The starting design is a 92-residue helical minibinder set against the IIA component of a fructose-subfamily PTS system from Halanaerobiales. All structures and binding effects here are predicted by computation, not measured in a laboratory.

Target sequence: MNEIININLISLDLKAKNKEEVIKKMAKMIEENGNLTSSEEFVRSVLAREEQTSTGVGREISIPHGKSEGVKKAAVAFARLAQPVEWESFDDKKVKLVFLLAVPEKSESNQHLKILSTLSRNLLNEDFKRDLLQAENKEIINSIIQNIFA

Starting design: MSLEELLKELKEAIKEIREKGKKFDDDELDELAKFIIFIVRNNPDVEEEDLEEALEEIVAYQLGVDDSDREEVRKVVKEVIKLIKKYLKENQ

In silico complex, binder last:
């Protein structure tokens, strides 16, 4: 099974002033990892979805996402932000942990659901969230996140 | 129906699931309900059976419920999906 996340899709201390900048920087990570045919199409899809309603799920977490013709191979990117960023979250708290999901337009209809439900189940676990916040390096983050998608 | 009213309805429905020695506090229920709304809203094109299965796993995991109580969880999940879809339709 292809790995949905790897070291190249992880950023610690990501600097950004707003959610659009976070999304663009993380999409660049996905592009450089080889998962996109068009970064512009993917970013537009993510921002259009974000405009409908915020992907800030609360407790400093957001899960921006896009299903797009610009995605060749599904990917999950993770960022821990250097400074909390406003995301218009459900609980009005700024975001520190970001999962950016890229899903091909022609994927199975439930691929997005499977990724999102796996993340959600684990993000409800305080130990999982704490471990992501406290990890000292990308290798620890990679191990944690790859484990939930195994 | 407002989002606050939806959240209240979802939390009441989830509370109907019998607990085997574990009880939710309001903050835990609030977080669970918000994730469930998020999942349903962001997957409009999936088969309802797939949505039911995904939500059943999340709720059962959060409650610490094993296979013996899954039918009760499934019934509540179906109710929860109906409530959320009604809310989304009314707020288009």
């Amino acid at each position: 099974m292809n790995e949905i996340i790897n070291i190249n899709l992880i950023s610690l201390d990501l600097k950004a002033k707003n959610k659009e900048e976070v999304i663009k920087k993380m999409a660049k990570m996905i592009e450089e990892n080889g998962n996109l045919t068009s970064s512009e199409e993917f970013v537009r899809s993510v921002l259009a979805r974000e405009e409908q309603t915020s992907t800030g799920v609360g407790r400093e977490i957001s899960i921006p996402h896009g299903k797009s013709e610009g995605v060749k191979k599904a990917a999950v990117a993770f960022a821990r932000l250097a400074q909390p960023v406003e995301w218009e979250s459900f609980d009005d708290k700024k975001v520190k942990l970001v999962f950016l999901l890229a899903v091909p337009e022609k994927s199975e209809s439930n691929q997005h659901l499977k990724i999102l439900s796996t993340l959600s189940r684990n993000l409800l676990n305080e130990d999982f969230k704490r471990d992501l916040l406290q990890a000292e390096n990308k290798e620890i983050i990679n191990s944690i996140i790859q484990n939930i998608f195994a | 129906m407002s989002l606050e009213e939806l959240l209240k309805e979802l939390k009441e429905a989830i509370k109907e699931i019998r607990e085997k020695g574990k009880k939710f506090d309001d903050d835990e229920l609030d977080e669970l309900a918000k994730f469930i709304i998020f999942i349903v809203r962001n997957n409009p094109d999936v088969e309802e059976e797939d949505l039911e299965e995904a939500l059943e796993e999340i709720v059962a995991y959060q409650l610490g419920v094993d296979d013996s109580d899954r039918e009760e969880v499934r019934k509540v999940v179906k109710e929860v999906i109906k409530l959320i879809k009604k809310y989304l339709k009314e707020n288009q």

The binder's second helix supplies most of the interface. Its Phe35 rests on the target's Val57, Ser120, Leu123 and Leu124, and its Phe38 on Thr55, Val57, Ile63, His65 and Leu116. The following loop and third helix lie along the target's helical surface from His112 to Leu124. Substitutions always refer to the binder, and each mutant is compared with the parent sequence, the best design so far.

## Mutant 1

Problem: How does N42W/V46H/Y61D look for binding?

Solution: Very poor; predicted binding deteriorates sharply. In helix 2, Asn42 hydrogen-bonds to the target's Arg49, His65 and His112. Trp42 keeps a backbone bond to Arg49 but spreads onto the patch Phe38 uses, which suggests crowding. His46 and Asp61 still touch the target's Leu113 and Arg121, respectively. No substitution is tested alone, so the cause is uncertain.

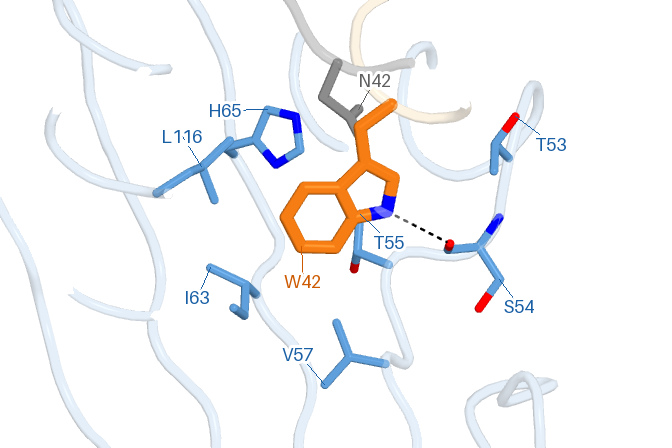
N42W near the target's Thr55, His65 and Leu116, with the old side chain gray, the new one orange and target residues blue. Throughout, dashed lines are the polar contacts of just the one model drawn; the text follows the consensus of the predictions, so the two can differ.

## Mutant 2

Problem: Does F35M/R41N/V46S leave binding unchanged?

Solution: Yes, it is essentially unchanged in the prediction. Flexible, nonpolar Met35 keeps the phenylalanine's contacts except the target's Leu123. Asn41 gives up a hydrogen bond to the target's Thr53 but removes a positive charge near Arg49, so these effects may cancel. Ser46, in the loop, only grazes the target's Leu113.

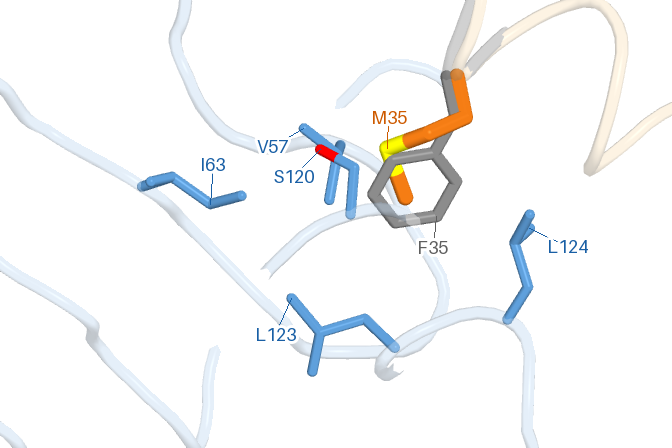
F35M beside the target's Val57, Ser120, Leu123 and Leu124.

## Mutant 3

Problem: Is L7N/L32V/D50N a good or bad idea for binding?

Solution: Neither, really; modelled binding holds steady. Position 7, in helix 1, has no stable target contact either way. Val32 settles against the target's Leu124, while Asn50, like the aspartate before it, only brushes Asn110 and Leu113. These positions appear peripheral.

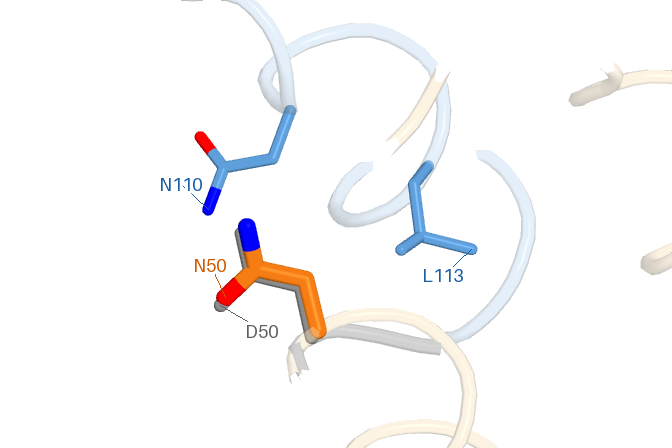
D50N near the target's Asn110 and Leu113.

## Mutant 4

Problem: Suppose K34Q/A54I were present. Would the design become a poorer binder?

Solution: Yes, a much poorer one by prediction. Gln34 loses the lysine's contact with the target's Phe90. In helix 3, Ile54 reaches beyond the target's Leu113 to Ser117, and the binder's Asn42 loses its hydrogen bonds. A branched side chain in alanine's place may push the binder out of position, though either substitution could be responsible.

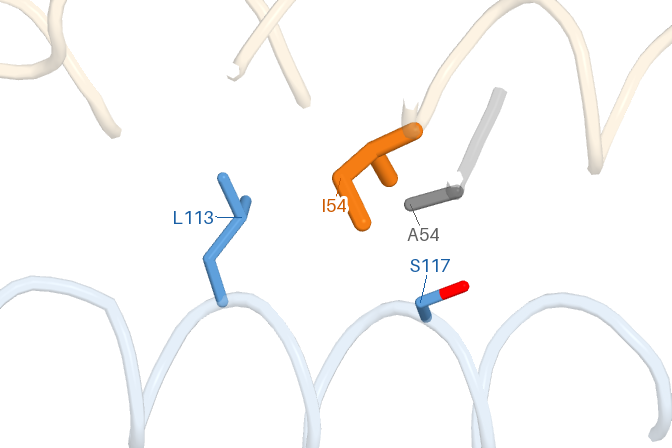
A54I beside the target's Leu113 and Ser117.

## Mutant 5

Problem: How does D50I/I58L look for binding?

Solution: Poor; computed binding deteriorates. Ile50 remains at the fringe, trading a charge for a hydrophobic group with little to cover. Leu58, in helix 3, shifts from the target's Ser117 to Arg121. New contacts appear elsewhere, so the contacts do not readily explain the decline.

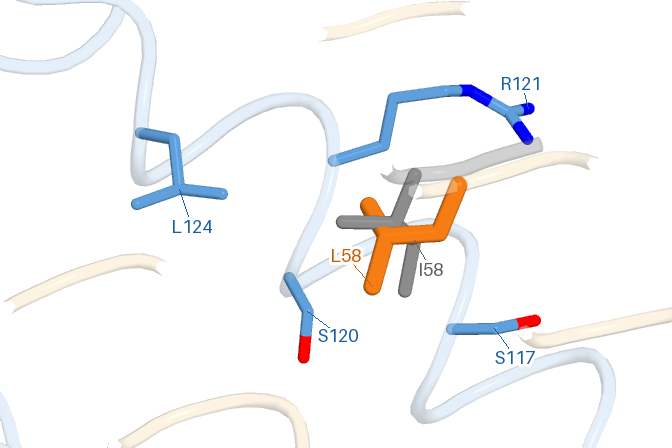
I58L near the target's Ser117 and Arg121.

## Mutant 6

Problem: Does L7F/L32F/N43Q leave binding unchanged?

Solution: No, predicted binding falls steeply. The loop residue Asn43 hydrogen-bonds to the target's His112 and the backbone of Leu113. The longer Gln43 keeps only the His112 bond, suggesting that amide reach matters. Phe32 meets the target's Leu124, and Phe7, though away from the target, could disturb the binder's fold.

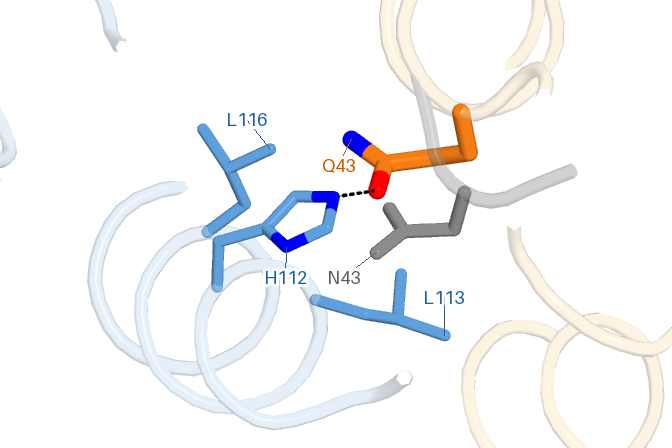
N43Q beside the target's His112 and Leu113.

## Mutant 7

Problem: Is F35M/F38L/D45R a good or bad idea for binding?

Solution: A bad idea; expected binding drops heavily. Met35 retains the old contacts, and Arg45 loses only a glancing loop contact with the target's Ser109. Leu38, however, no longer reaches the target's His65 or Leu116. Since F35M was tolerated in mutant 2, the underfilled site around position 38 is the likelier cause.

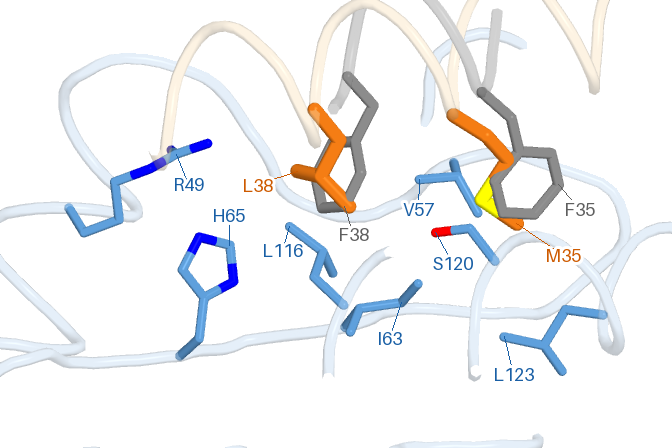
F38L/F35M with the target's Val57, Ile63, His65, Leu116 and Ser120.

## Mutant 8

Problem: Suppose K34F/F38V were present. Would the design become a poorer binder?

Solution: Yes, it is predicted to be far poorer. Phe34 preserves contact with the target's Phe90, but small Val38 abandons Ile63, His65 and Leu116. The binder's Asn42 also loses its original hydrogen bonds. As with leucine, a smaller aliphatic group seems unable to replace the ring at 38.

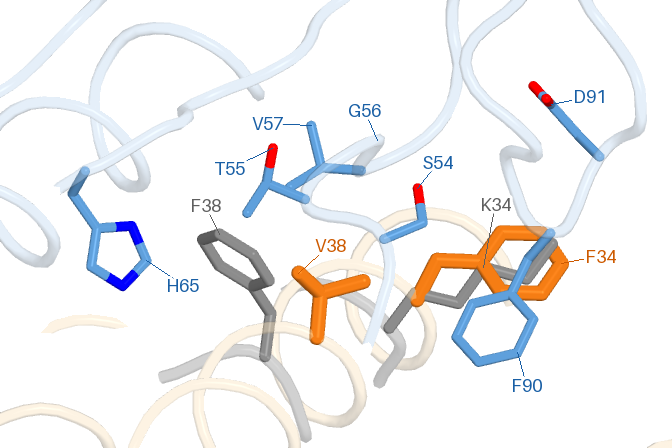
F38V/K34F with the target's Thr55, Val57, His65 and Phe90.

## Mutant 9

Problem: How does L32F/F35T/N43Y look for binding?

Solution: Very poor; modelled binding deteriorates greatly. Phe32 touches the target's Leu124, but short, polar Thr35 retains only that leucine from its former patch. Tyr43 lies against the target's His112, Leu113 and Leu116 without asparagine's hydrogen bonds. Lost nonpolar coverage and lost polar anchoring may both contribute.

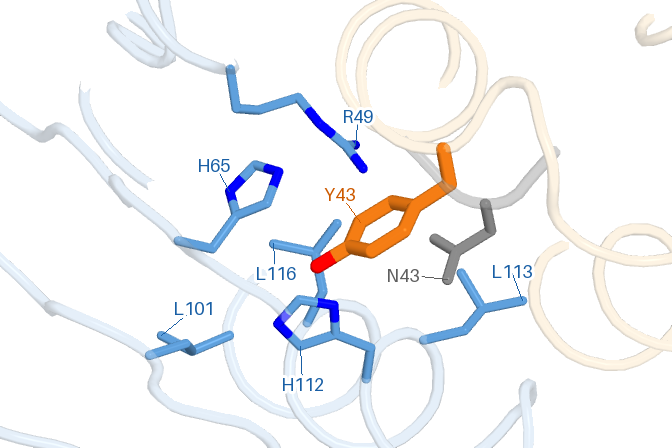
N43Y beside the target's His112, Leu113 and Leu116.

## Mutant 10

Problem: Does L3F/A54T leave binding unchanged?

Solution: No, binding is predicted to go down. Phe3, in helix 1, still meets the target's Phe90, and Thr54 still meets Leu113. Elsewhere, the binder's Phe38 loses the target's Leu116. Together with A54I, this hints that branching at 54 disturbs the fit, although neither substitution is isolated.

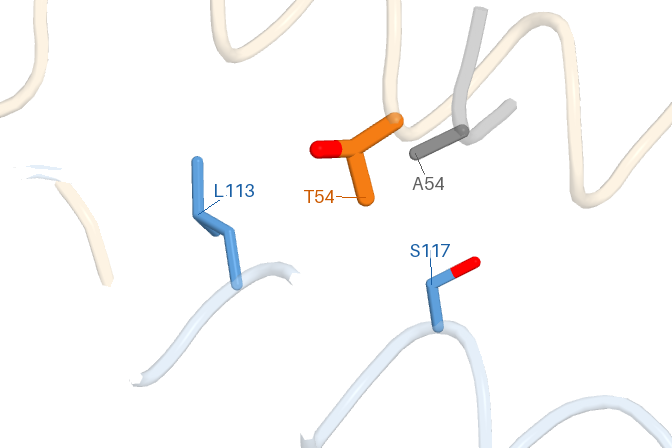
A54T near the target's Leu113 and Ser117.

## Mutant 11

Problem: Is F35M/N42S a good or bad idea for binding?

Solution: A good idea; predicted affinity rises. Met35 stays on the target's Ser120 and Leu124, while Ser42 gives up asparagine's hydrogen bonds and only skims Arg49, His65, His112 and Leu116. The binder's Asp50 now meets the target's Asn110. With fewer contacts overall, the gain has no obvious explanation, but a small residue at 42 may relieve crowding, consistent with the tryptophan result. Both substitutions are carried forward in the new parent sequence.

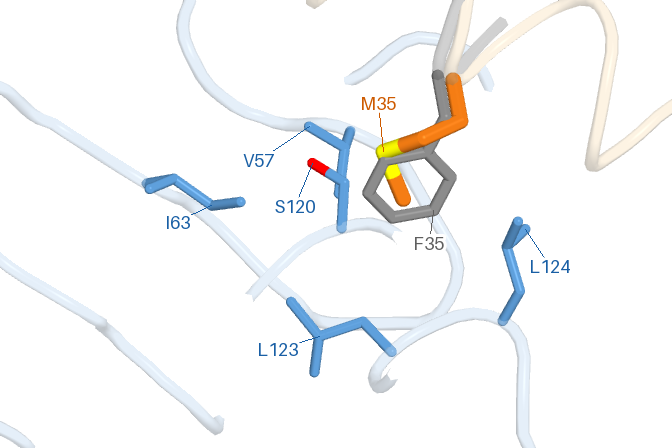
F35M beside the target's Val57, Ser120 and Leu124.

## Mutant 12

Problem: Suppose F38H/Q62I were present. Would the design become a poorer binder?

Solution: Yes, far poorer in the prediction. The parent's Phe38 occupies a largely nonpolar site, and its Gln62, in helix 3, touches the target's Leu124. The mutant yields no reliable bound structure, so its contacts cannot be read. Histidine's polarity may suit that site badly.

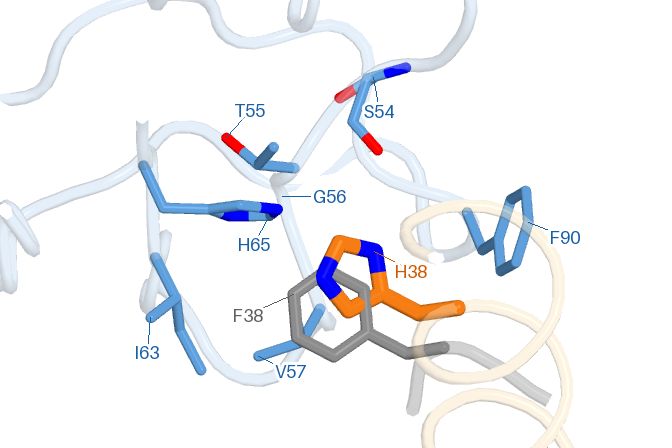
F38H near the target's Thr55, Val57, Ile63 and His65.

## Mutant 13

Problem: How does E31L/F38H look for binding?

Solution: Poor; expected binding deteriorates. Leu31, in helix 2, keeps the target's Arg59 and adds Leu124. His38 retains the target's Thr55, Val57 and Leu116 but loses Ile63 and His65. A smaller, more polar ring probably fills this site less well.

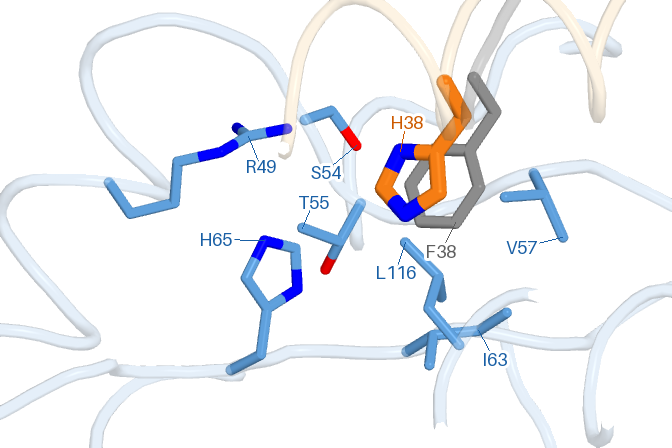
F38H with the target's Thr55, Val57, Ile63, His65 and Leu116.

## Mutant 14

Problem: Does L3Y/F38Y leave binding unchanged?

Solution: No, computed binding goes down. Tyr38 keeps phenylalanine's contacts, adds the target's Phe90, and hydrogen-bonds to His65 and the Ile63 backbone. Tyr3, meanwhile, leaves the target's Phe90. That loss, or the cost of stripping water from a hydroxyl at 38, may outweigh the new bonds.

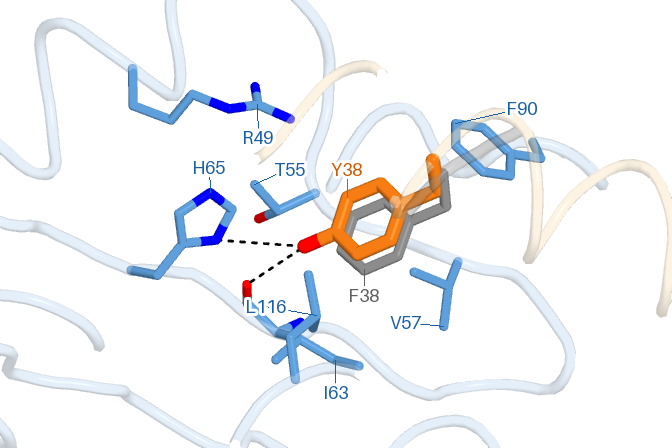
F38Y with the target's Ile63, His65 and Phe90.

## Mutant 15

Problem: Is E31Q/D50E a good or bad idea for binding?

Solution: Neither; predicted binding stays about level. Gln31 and Glu50 keep their contacts with the target's Arg59 and Asn110, respectively, and each adds a hydrogen bond. At the interface's edges, such bonds may simply replace bonds to water.

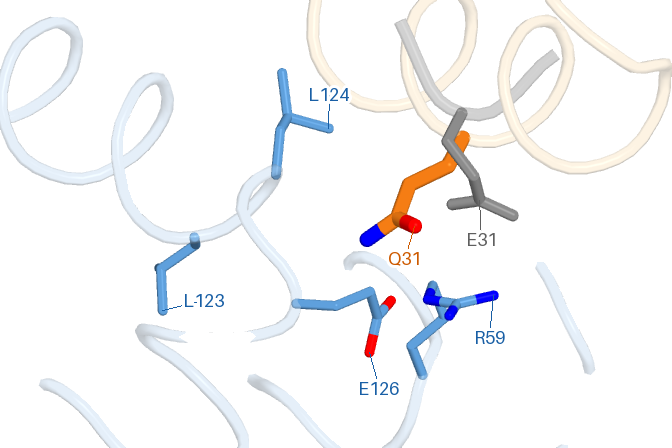
E31Q near the target's Arg59 and Glu126.

## Mutant 16

Problem: Suppose F38L/N43F were present. Would the design become a poorer binder?

Solution: Yes, much poorer as modelled. Leu38 holds only the target's Thr55 and Val57. Phe43 covers the target's His112, Leu113 and Leu116 but has no side-chain group to replace the amide's hydrogen bonds. Both changes echo earlier losses at these positions.

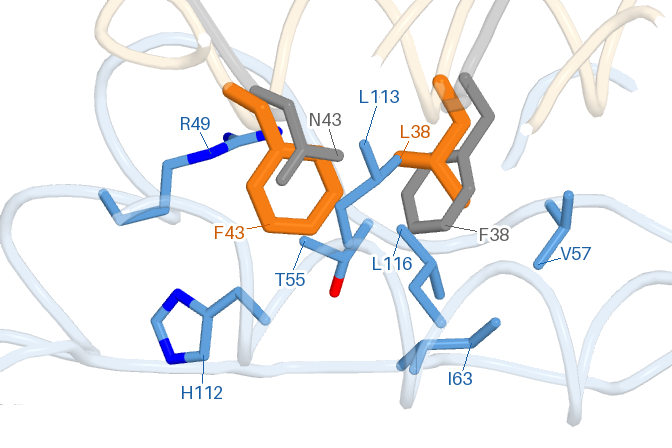
F38L/N43F with the target's Thr55, Val57, His112, Leu113 and Leu116.

## Mutant 17

Problem: How does R41D/I58M/Y61D look for binding?

Solution: Promising; predicted binding improves. Arg41 touches the target's Thr53 and bonds to the Ser54 backbone, whereas Asp41 forms a salt bridge with Arg49 and a hydrogen bond to Thr53. Met58 exchanges the target's Ser117 for a broader patch of Ser120, Arg121 and Leu124, while Asp61 largely withdraws from Arg121. The binder's Glu31 regains its salt bridge with the target's Arg59. Charge matching and wider packing plausibly help, though their shares are unknown. All three substitutions are carried forward.

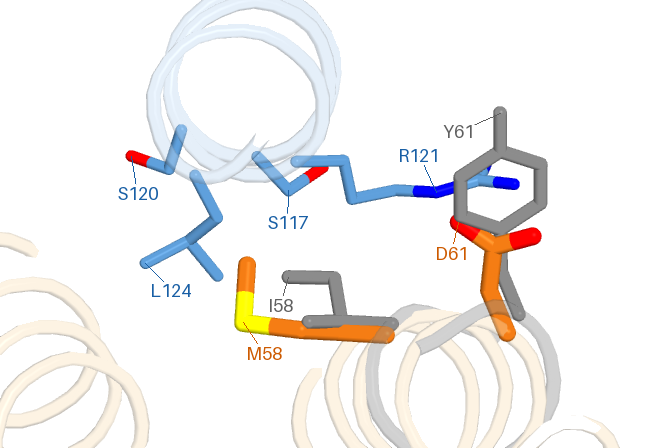
I58M/Y61D with the target's Ser117, Ser120, Arg121 and Leu124.

## The resulting design

The best design overall is mutant 17, which carries F35M/R41D/N42S/I58M/Y61D relative to the start. It is predicted to bind better than the starting design, with a confidently modelled interface in which Ser42 hydrogen-bonds to the target's Arg49 and the binder's Glu57 pairs with the target's Arg121.

Final sequence: MSLEELLKELKEAIKEIREKGKKFDDDELDELAKMIIFIVDSNPDVEEEDLEEALEEMVADQLGVDDSDREEVRKVVKEVIKLIKKYLKENQ

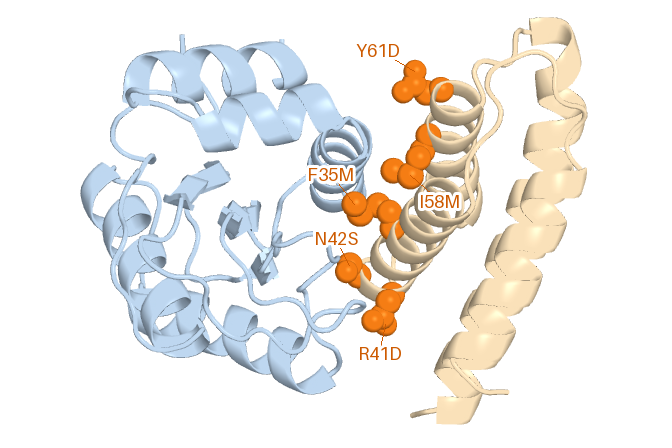
The whole final complex, with the target pale blue, the binder pale orange and side chains that differ from the start as orange spheres.

## What this target wants

The predictions favor phenylalanine at binder position 38, against the target's Thr55, Val57, Ile63, His65 and Leu116. They also favor asparagine at 43, bonding to the target's His112 and Leu113 backbone. Every mutant replacing either residue fares worse, though always with other substitutions present.

Around these anchors, the favored pattern is methionine at 35 and 58 over the target's Ser120 and Leu124, small residues at 42 and 54, and acidic groups facing the target's arginines, notably Asp41 opposite Arg49. Edge positions 31 and 50 tolerate conservative polar changes.

The predictions argue against shrinking the ring at 38 or making it polar, enlarging 42 or 43, putting a short polar residue at 35, and branching at 54. Extra contacts alone are no assurance of better predicted binding.